The target is the CRISPR-associated endoribonuclease Cas2 from the PVC group.

Target sequence: MLTVIAYDIADQRRLARIARVCEDYGMRVQYSVFECYLEPDRVDELWNKLEDELDLEEDRIVAYTLDAKCAKKIRTAGTMVCSERVVCYLV

Starting minibinder sequence: SERERREAAFLSVVRYFARKMRNEMGASEEQIRRFVKAMVSVHAEGEEAYILLEEGFDVADRVLAEN

Here is the predicted structure of the unmutated complex.
Amino acid sequence: MLTVIAYDIADQRRLARIARVCEDYGMRVQYSVFECYLEPDRVDELWNKLEDELDLEEDRIVAYTLDAKCAKKIRTAGTMVCSERVVCYLV
Amino acid sequence: SERERREAAFLSVVRYFARKMRNEMGASEEQIRRFVKAMVSVHAEGEEAYILLEEGFDVADRVLAEN
Repeated sequence: MLTVIAYDIADQRRLARIARVCEDYGMRVQYSVFECYLEPDRVDELWNKLEDELDLEEDRIVAYTLDAKCAKKIRTAGTMVCSERVVCYLV
Repeated sequence: SERERREAAFLSVVRYFARKMRNEMGASEEQIRRFVKAMVSVHAEGEEAYILLEEGFDVADRVLAEN
């Protein structure tokens, strides 16, 4: 099950910590984008660690889970960033 | 410019995952478009988000046309 993590972190120290967390779960595809092949409970674990590191006033993050069998699941945290919220599309 | 480089990097990510979603997971156009929206929401707001959405959807359409 593929989960894509993308983020925009305002602080360099938090950015480094977020990247280190992501590196334990997947592979960097781009500067602030990771691909992670994880089971659902490992995605929950990753998300909890990322939330612990985030500044919800300054940072943005999305976790988009792709499954050939199941509907897609999107998780977001941080600042509001567009006219439509993509915070939680439970499927 | 730096803005153009950031936009190119963004579109490269969109293309990479759109192809993977289509070719490996059989994702629909709607699923790929939802992914593009999620990626834009992390990287942009306001007018820039609108521009990235249009460009990202164009990339998604091109990927879908490859099949």

Every structure and outcome below comes from computed predictions, not from measurement.

We begin with Q31I+V42Y, both in the binder's helix 2. Q31 makes a backbone hydrogen bond to target Y64 and touches target K72, while V42 rests on target A6, Y7 and V62. This form of the binder is predicted to grip the target far less tightly than the starting design, which remains the incumbent, our best so far. No reliable bound arrangement emerges. Tyrosine may be too large for the valine's place, but either mutation could be responsible.

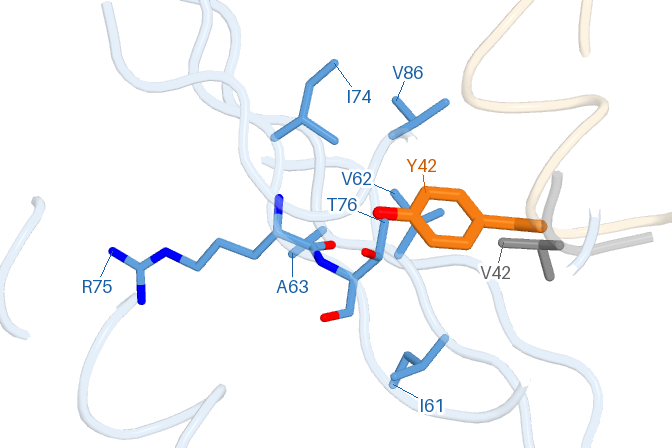
V42Y overlaid on the earlier pose, with the old side chain gray, the new one orange, and target residues including I61, V62 and I74 blue. Throughout, dashed lines are the polar contacts of just the one model drawn; some don't hold up in repeat predictions, and the text doesn't count them.

The next step is F17I, in helix 1, where the phenylalanine lies against target L2, V4, V29, V33 and E35. We annotate F17I as strongly affinity-reducing in the prediction. The variant cannot be placed on the target with confidence. Isoleucine is also hydrophobic, so the site probably needs the reach and flat face of the ring.

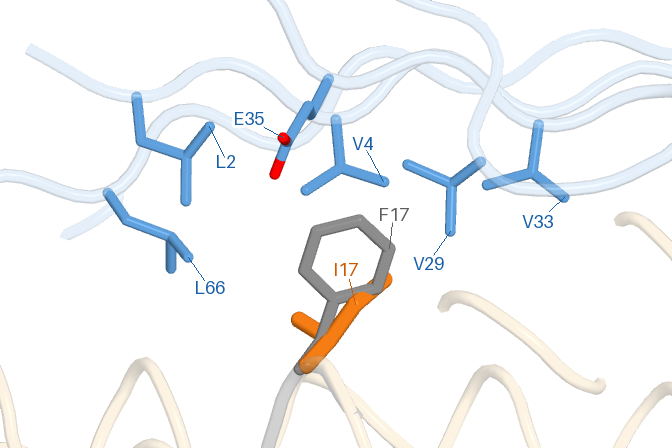
F17I overlaid on the earlier pose, among target L2, V4, V29, V33 and E35.

R34E+K37E reverses two charges on helix 2. R34 only grazes target Y64, I74 and V91, and K37 has no lasting partner. Versus the incumbent, the pair is predicted to bind better, and both mutations are carried forward. E34 packs against target Y64 and forms salt bridges with target K72 and R85, while binder K20 gains contact with target E35. Binder E37 stays off the interface. Placing an acid near basic target residues is a plausible explanation, though neither mutation is tested alone.

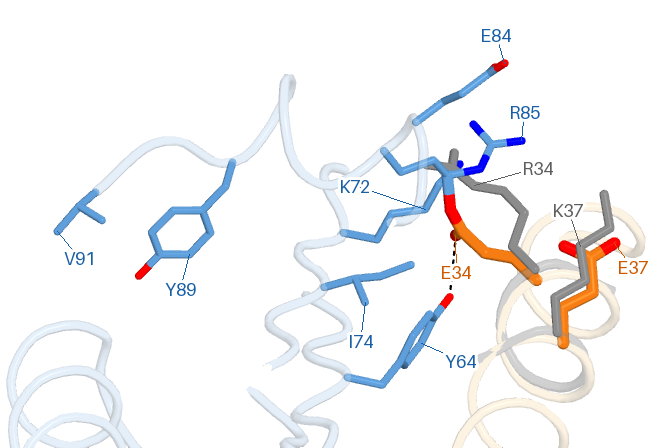
R34E+K37E, with target residues including Y64, K72 and R85.

Consider M21W+E45W. M21, in helix 1, touches target Y64 and L66, and the loop residue E45 forms a salt bridge with target R60. If these mutations are introduced, the computed verdict is a large impairment. W21 adds target L2 and V4 to its contacts, and W45 lies against target R60, T79 and M80 without the salt bridge. Meanwhile binder F17 loses target V33, binder K20 shifts from target E35 to L2 and Y37, and binder M25 loses target L2. The large rings may gain their contacts at their neighbours' expense.

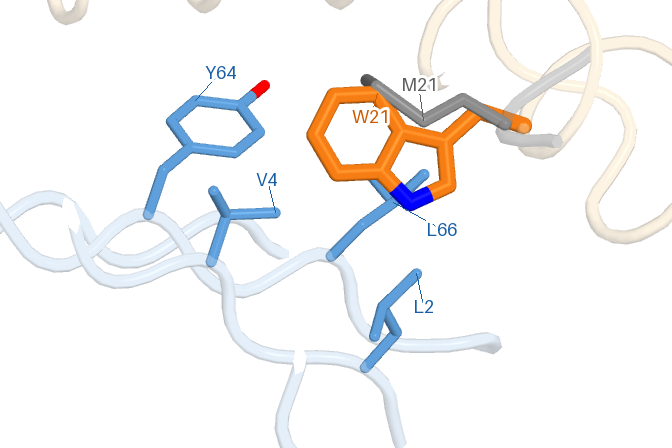
M21W beside target L2, V4, Y64 and L66.

Y16A+F17D changes adjacent aromatics in helix 1. Y16 lies on target V29 and hydrogen-bonds to target E35, while F17 covers target V4, V29, V33 and E35. The variant's affinity is estimated to be far lower than the incumbent's. No dependable complex is obtained. Both rings are gone and an aspartate would face valines and a glutamate, so lost packing and charge repulsion could each contribute.

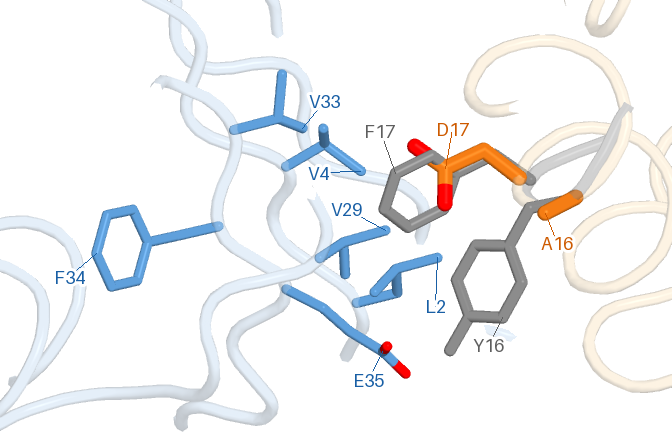
Y16A+F17D overlaid on the earlier pose, near target V4, V29, V33 and E35.

In H43F+E45K, the histidine at the end of helix 2 only brushes target R60, and the glutamate is that arginine's salt-bridge partner. Now, when it comes to this pair, predicted binding gets better, and the variant becomes the incumbent. F43 settles against target A6 and V33, and binder V42 and A44 gain backbone hydrogen bonds to target R60. K45 still touches that arginine, despite their like charges. The new packing and backbone bonds may outweigh the electrostatic cost.

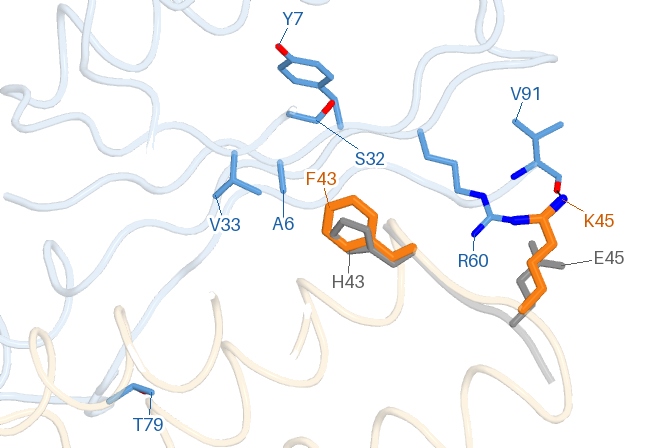
H43F+E45K, with target residues including A6, V33 and R60.

We return to helix 1 with F17L+A18S. F17 contacts target V4, V29, V33 and E35, whereas A18 touches nothing consistently. The modelled F17L+A18S binder holds the target less tightly than the incumbent. Of the ring's partners, L17 keeps only target V4, and binder Y16 stops packing against target E35. Small gains elsewhere, such as binder F43 reaching target S32, apparently do not compensate. Leucine seems too small to span this patch.

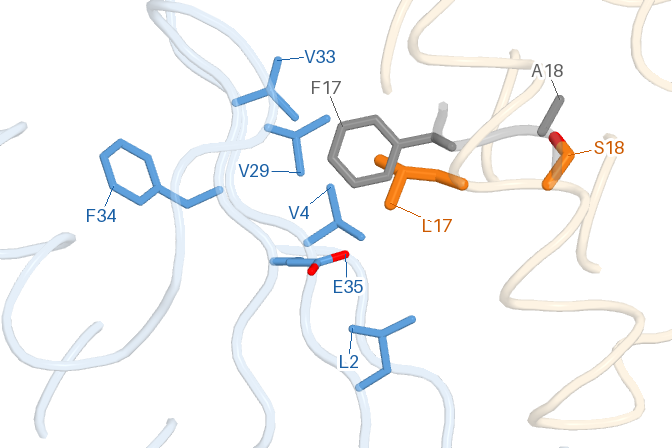
F17L+A18S, with target residues including V4, V29, V33 and E35.

Next comes A38F+K45M. A38, in helix 2, sits just within reach of target V62 and Y64, and K45 lies against target R60. The predicted annotation is strongly affinity-reducing. The binder finds no convincing position, even though a like-charge pairing has been removed. A phenyl ring may not fit where the helix passes close to the target's strand, but the methionine's effect cannot be separated out.

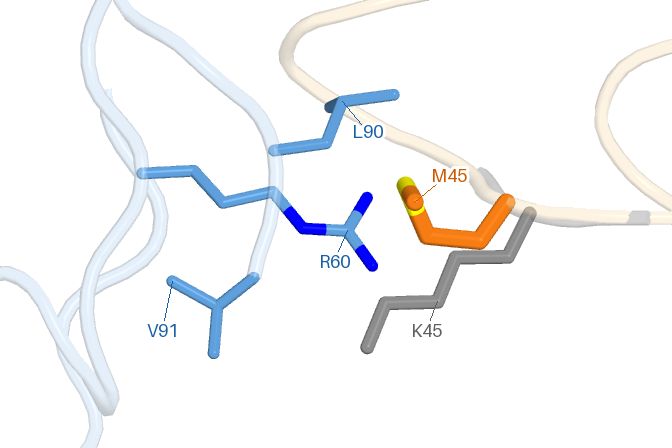
K45M overlaid on the earlier pose, near target R60, L90 and V91.

A38M+V42Y enlarges two side chains on helix 2. A38 lightly touches target V62 and Y64; V42 nestles among target A6, Y7, I61 and V62, with a backbone hydrogen bond to target R60. Against the incumbent, this variant is expected to bind far worse. Its placement is uncertain, as with the earlier pair containing V42Y. That recurrence suggests limited room at binder position 42, although the tyrosine has a companion mutation both times.

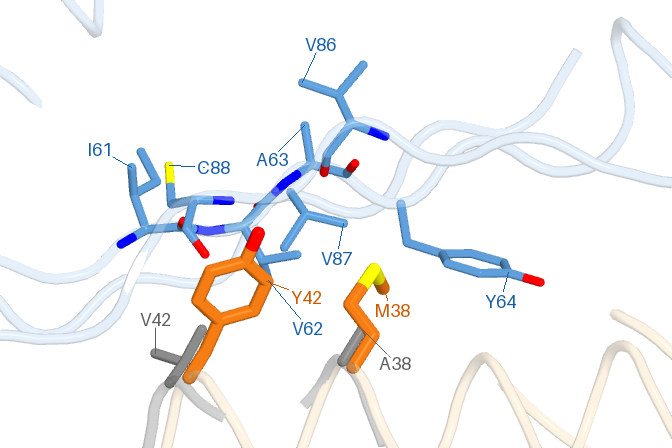
A38M+V42Y overlaid on the earlier pose, near target I61, V62 and Y64.

Take M25W+S41D. M25, in helix 1, leans on target L2 and L66, and S41, in helix 2, makes a backbone hydrogen bond with target R60. With these mutations in place, the predicted verdict is severe impairment. There is no trustworthy structure to inspect. An aspartate near an arginine looks attractive on paper, but aspartate is also a poor helix former, and tryptophan may crowd the target's leucines.

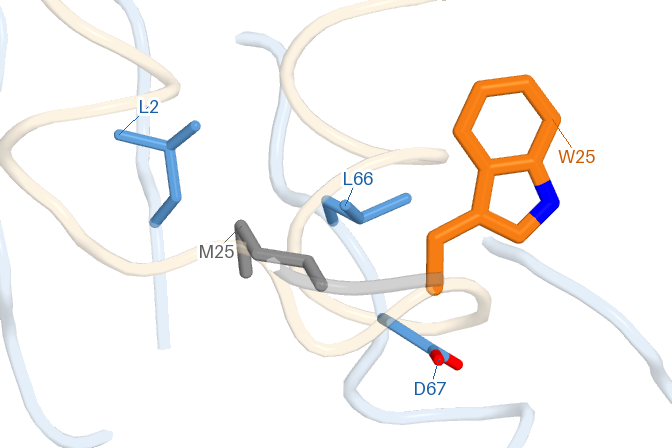
M25W overlaid on the earlier pose, beside target L2, L66 and D67.

A27E+A38S makes two alanines polar. A27, in the loop between helices 1 and 2, touches target L66, and A38 skims target V62 and Y64. Estimated affinity is much lower than that of the incumbent. E27 leaves the leucine and only just reaches target K72, and binder Q31 also loses target L66. S38 does pack against target Y64. Uncovering the hydrophobic leucine is one likely cost, and serine may also suit the helix less well than alanine.

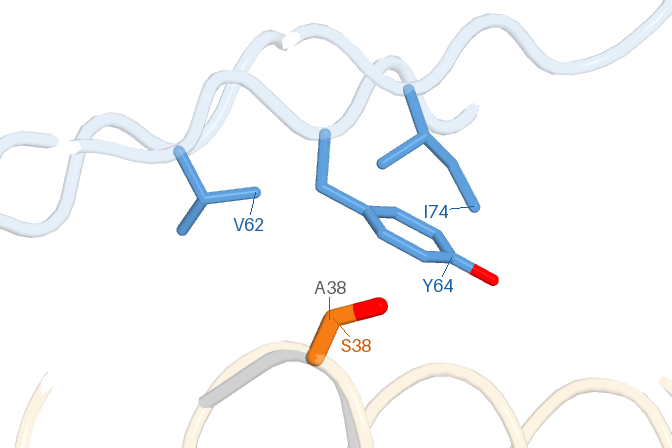
A38S, with the old binder overlaid on the new pose, near target V62, Y64 and I74.

Q31M+S41D alters two helix 2 residues that make backbone hydrogen bonds, Q31 with target Y64 and S41 with target R60. Q31 also touches target L66. As for this pair, computed binding gets much worse. No well-defined complex results. Backbone bonds depend on exact chain placement, which a new side chain can disturb. S41D is now common to two unfavourable pairs, making it a suspect without isolating it.

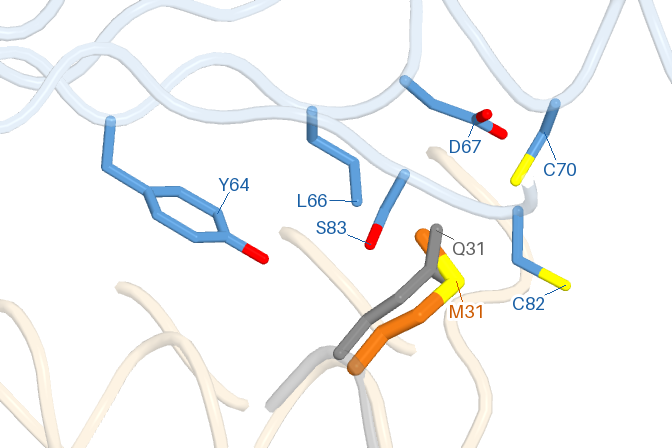
Q31M overlaid on the earlier pose, near target Y64, L66 and D67.

The following step is F17L alone, again replacing the ring that spans target V4, V29, V33 and E35. This form is predicted to grip far less tightly than the incumbent. L17 once more reaches only target V4. Binder Y16 loses its packing with target E35, binder M25 loses target L2, and binder A44 loses its backbone bond to target R60. Here the leucine alone is responsible, probably because it covers less of the surface. The contacts do not clearly explain why the loss is milder with A18S present.

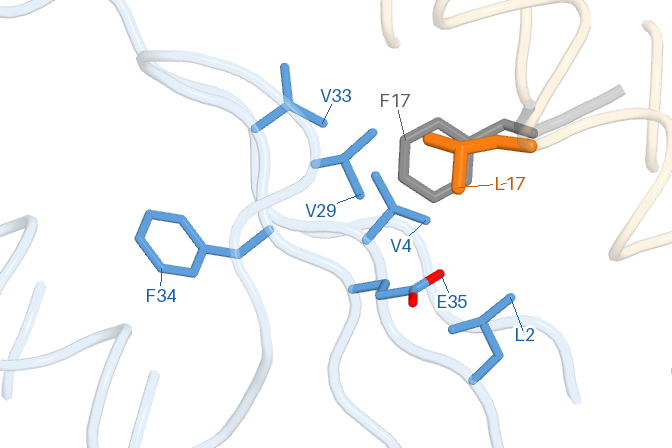
F17L among target L2, V4, V29, V33 and E35.

F35Y adds a hydroxyl to a helix 2 ring that sits against target V4 and Y64. Its computed annotation is sharply affinity-reducing. The prediction no longer settles on a binding mode. A buried hydroxyl needs both space and a hydrogen-bond partner, and this site presumably lacks one or both.

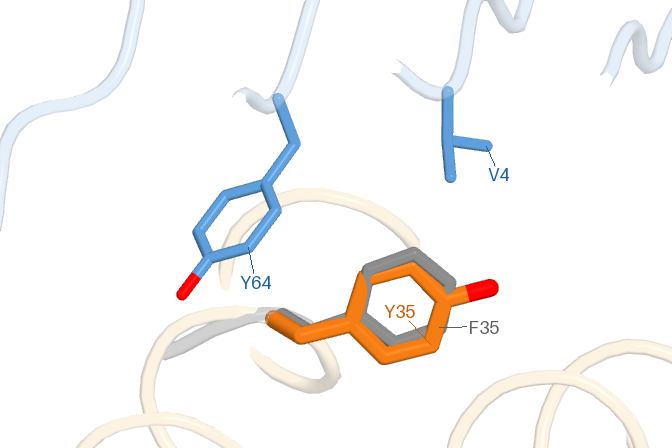
F35Y overlaid on the earlier pose, beside target V4 and Y64.

F17R+E34Q involves both interface helices. F17 covers target V4, V29, V33 and E35, and in the present incumbent E34 simply rests on target Y64. Compared with that design, the variant is predicted to bind far worse. It has no credible docked position. Arginine could in principle pair with target E35, but burying its charge among valines is probably costly. The share due to E34Q is unknown.

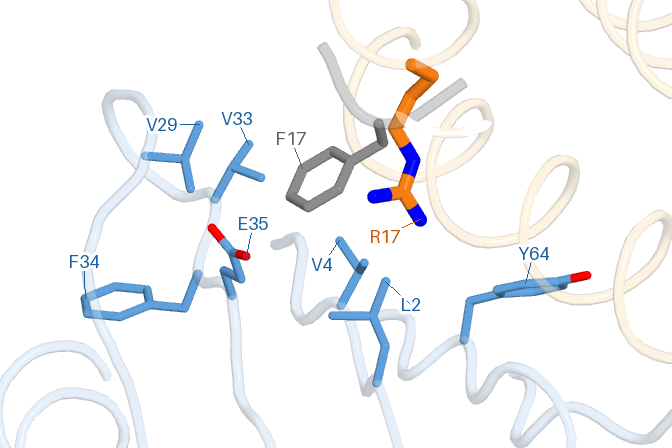
F17R overlaid on the earlier pose, near target V4, V29, V33 and E35.

Now take M21W by itself. The methionine currently touches only target L66. If M21W is introduced, the expected verdict for binding is impairment. W21 reaches target L2, V4, Y64 and L66, yet binder K20 trades target E35 for L2, binder M25 trades target L2 for A68, and binder V42 loses target A6. The same helix 1 neighbours are disturbed in M21W+E45W, which suggests that the indole displaces useful interactions. A residue can gain contacts while the interface as a whole suffers.

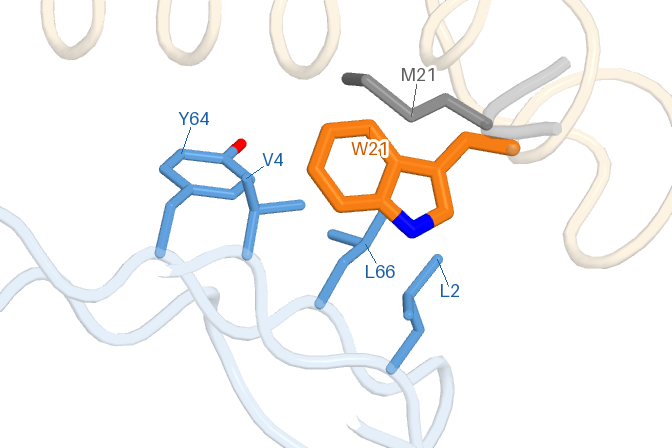
M21W with target L2, V4, Y64 and L66.

K20M+K45L replaces two lysines with hydrophobic residues. K20, in helix 1, forms a salt bridge with target E35, and K45 lies beside target R60. We estimate this variant's affinity to be far below the incumbent's. Its bound geometry is unresolved. Losing the salt bridge is a reasonable explanation, although both mutations also make the binder more negative, and neither is examined separately.

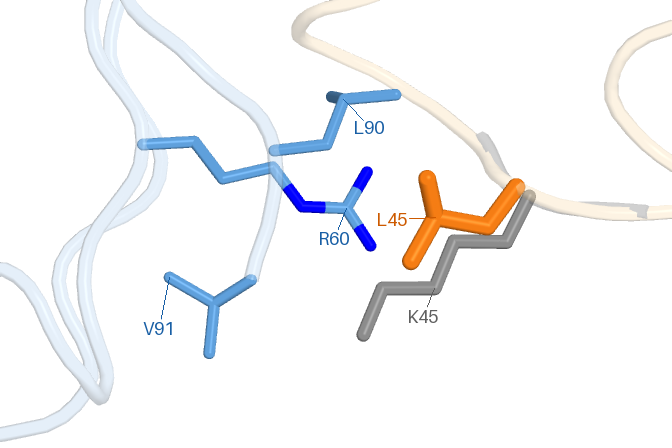
K45L overlaid on the earlier pose, near target R60, L90 and V91.

E7R reverses a charge early in helix 1, at a position with no persistent target contact. When it comes to E7R, predicted binding gets better, and the mutation is kept. R7 does not engage the target either. Instead, binder R6 gains a salt bridge with target D8, while also nearing the like-charged target R60, and binder S12 hydrogen-bonds to target Q30. Binder M39 and F43 lose contact with target A6. The benefit seems indirect: perhaps replacing the adjacent glutamate frees R6 to turn toward the target.

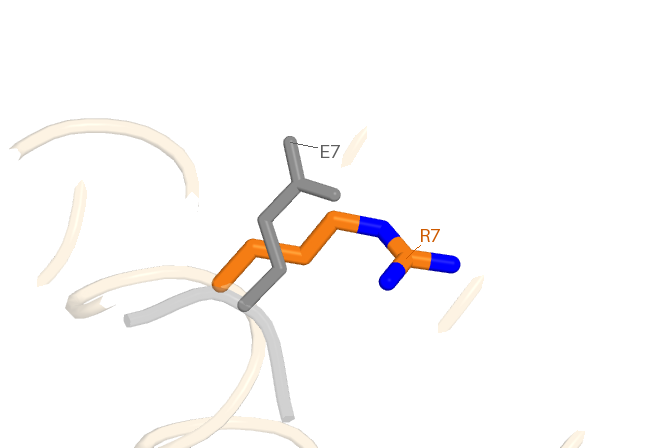
E7R, with no target residue close enough to be drawn.

The best design overall carries E7R+R34E+K37E+H43F+E45K. It is predicted to bind far better than the starting design, and its interface is modelled with confidence.

Final sequence: SERERRRAAFLSVVRYFARKMRNEMGASEEQIREFVEAMVSVFAKGEEAYILLEEGFDVADRVLAEN

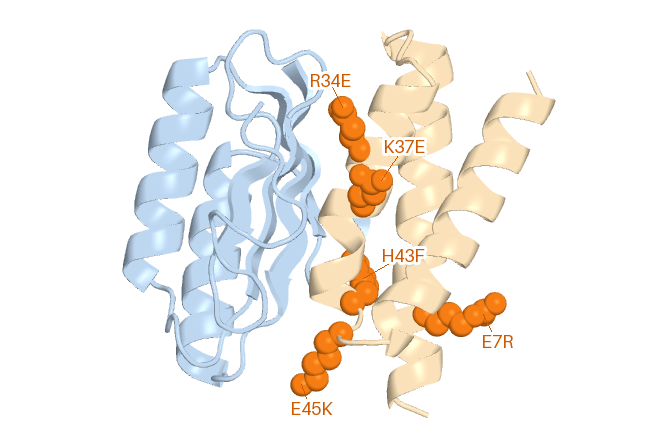
The whole final complex, with the target pale blue, the binder pale orange, and side chains that differ from the start as orange spheres.

What does this target want from a binder? The predictions favor two helices laying closely fitted hydrophobic side chains across its strands. On binder helix 1, position 17 calls for phenylalanine, covering target L2, V4, V29 and E35; even isoleucine and leucine fall well short. Binder V13 and Y16 extend that patch, while binder M21, M25 and A27 gather around target L66. On helix 2, the favored set is F35 without a hydroxyl, a small A38 and a flexible M39, all against target Y64, with a compact V42 among target A6, Y7, I61 and V62.

Around this core, the predictions favor matched polar partners: binder Y16 and K20 with target E35, binder R6 with target D8, and backbone hydrogen bonds from binder Q31 to target Y64 and from binder S41 and V42 to target R60. An acid appears to suit binder position 34, although its partner varies and in the final complex is target K73.

Avoid shrinking or charging the aromatic core, and avoid tryptophan at binder position 21. Be wary of bulk at binder positions 25, 38 and 42, of S41D and of A27E+A38S, remembering that this evidence comes from paired mutations. The predicted gains all come from steps that leave the core residues in place and change those at its edge or beyond.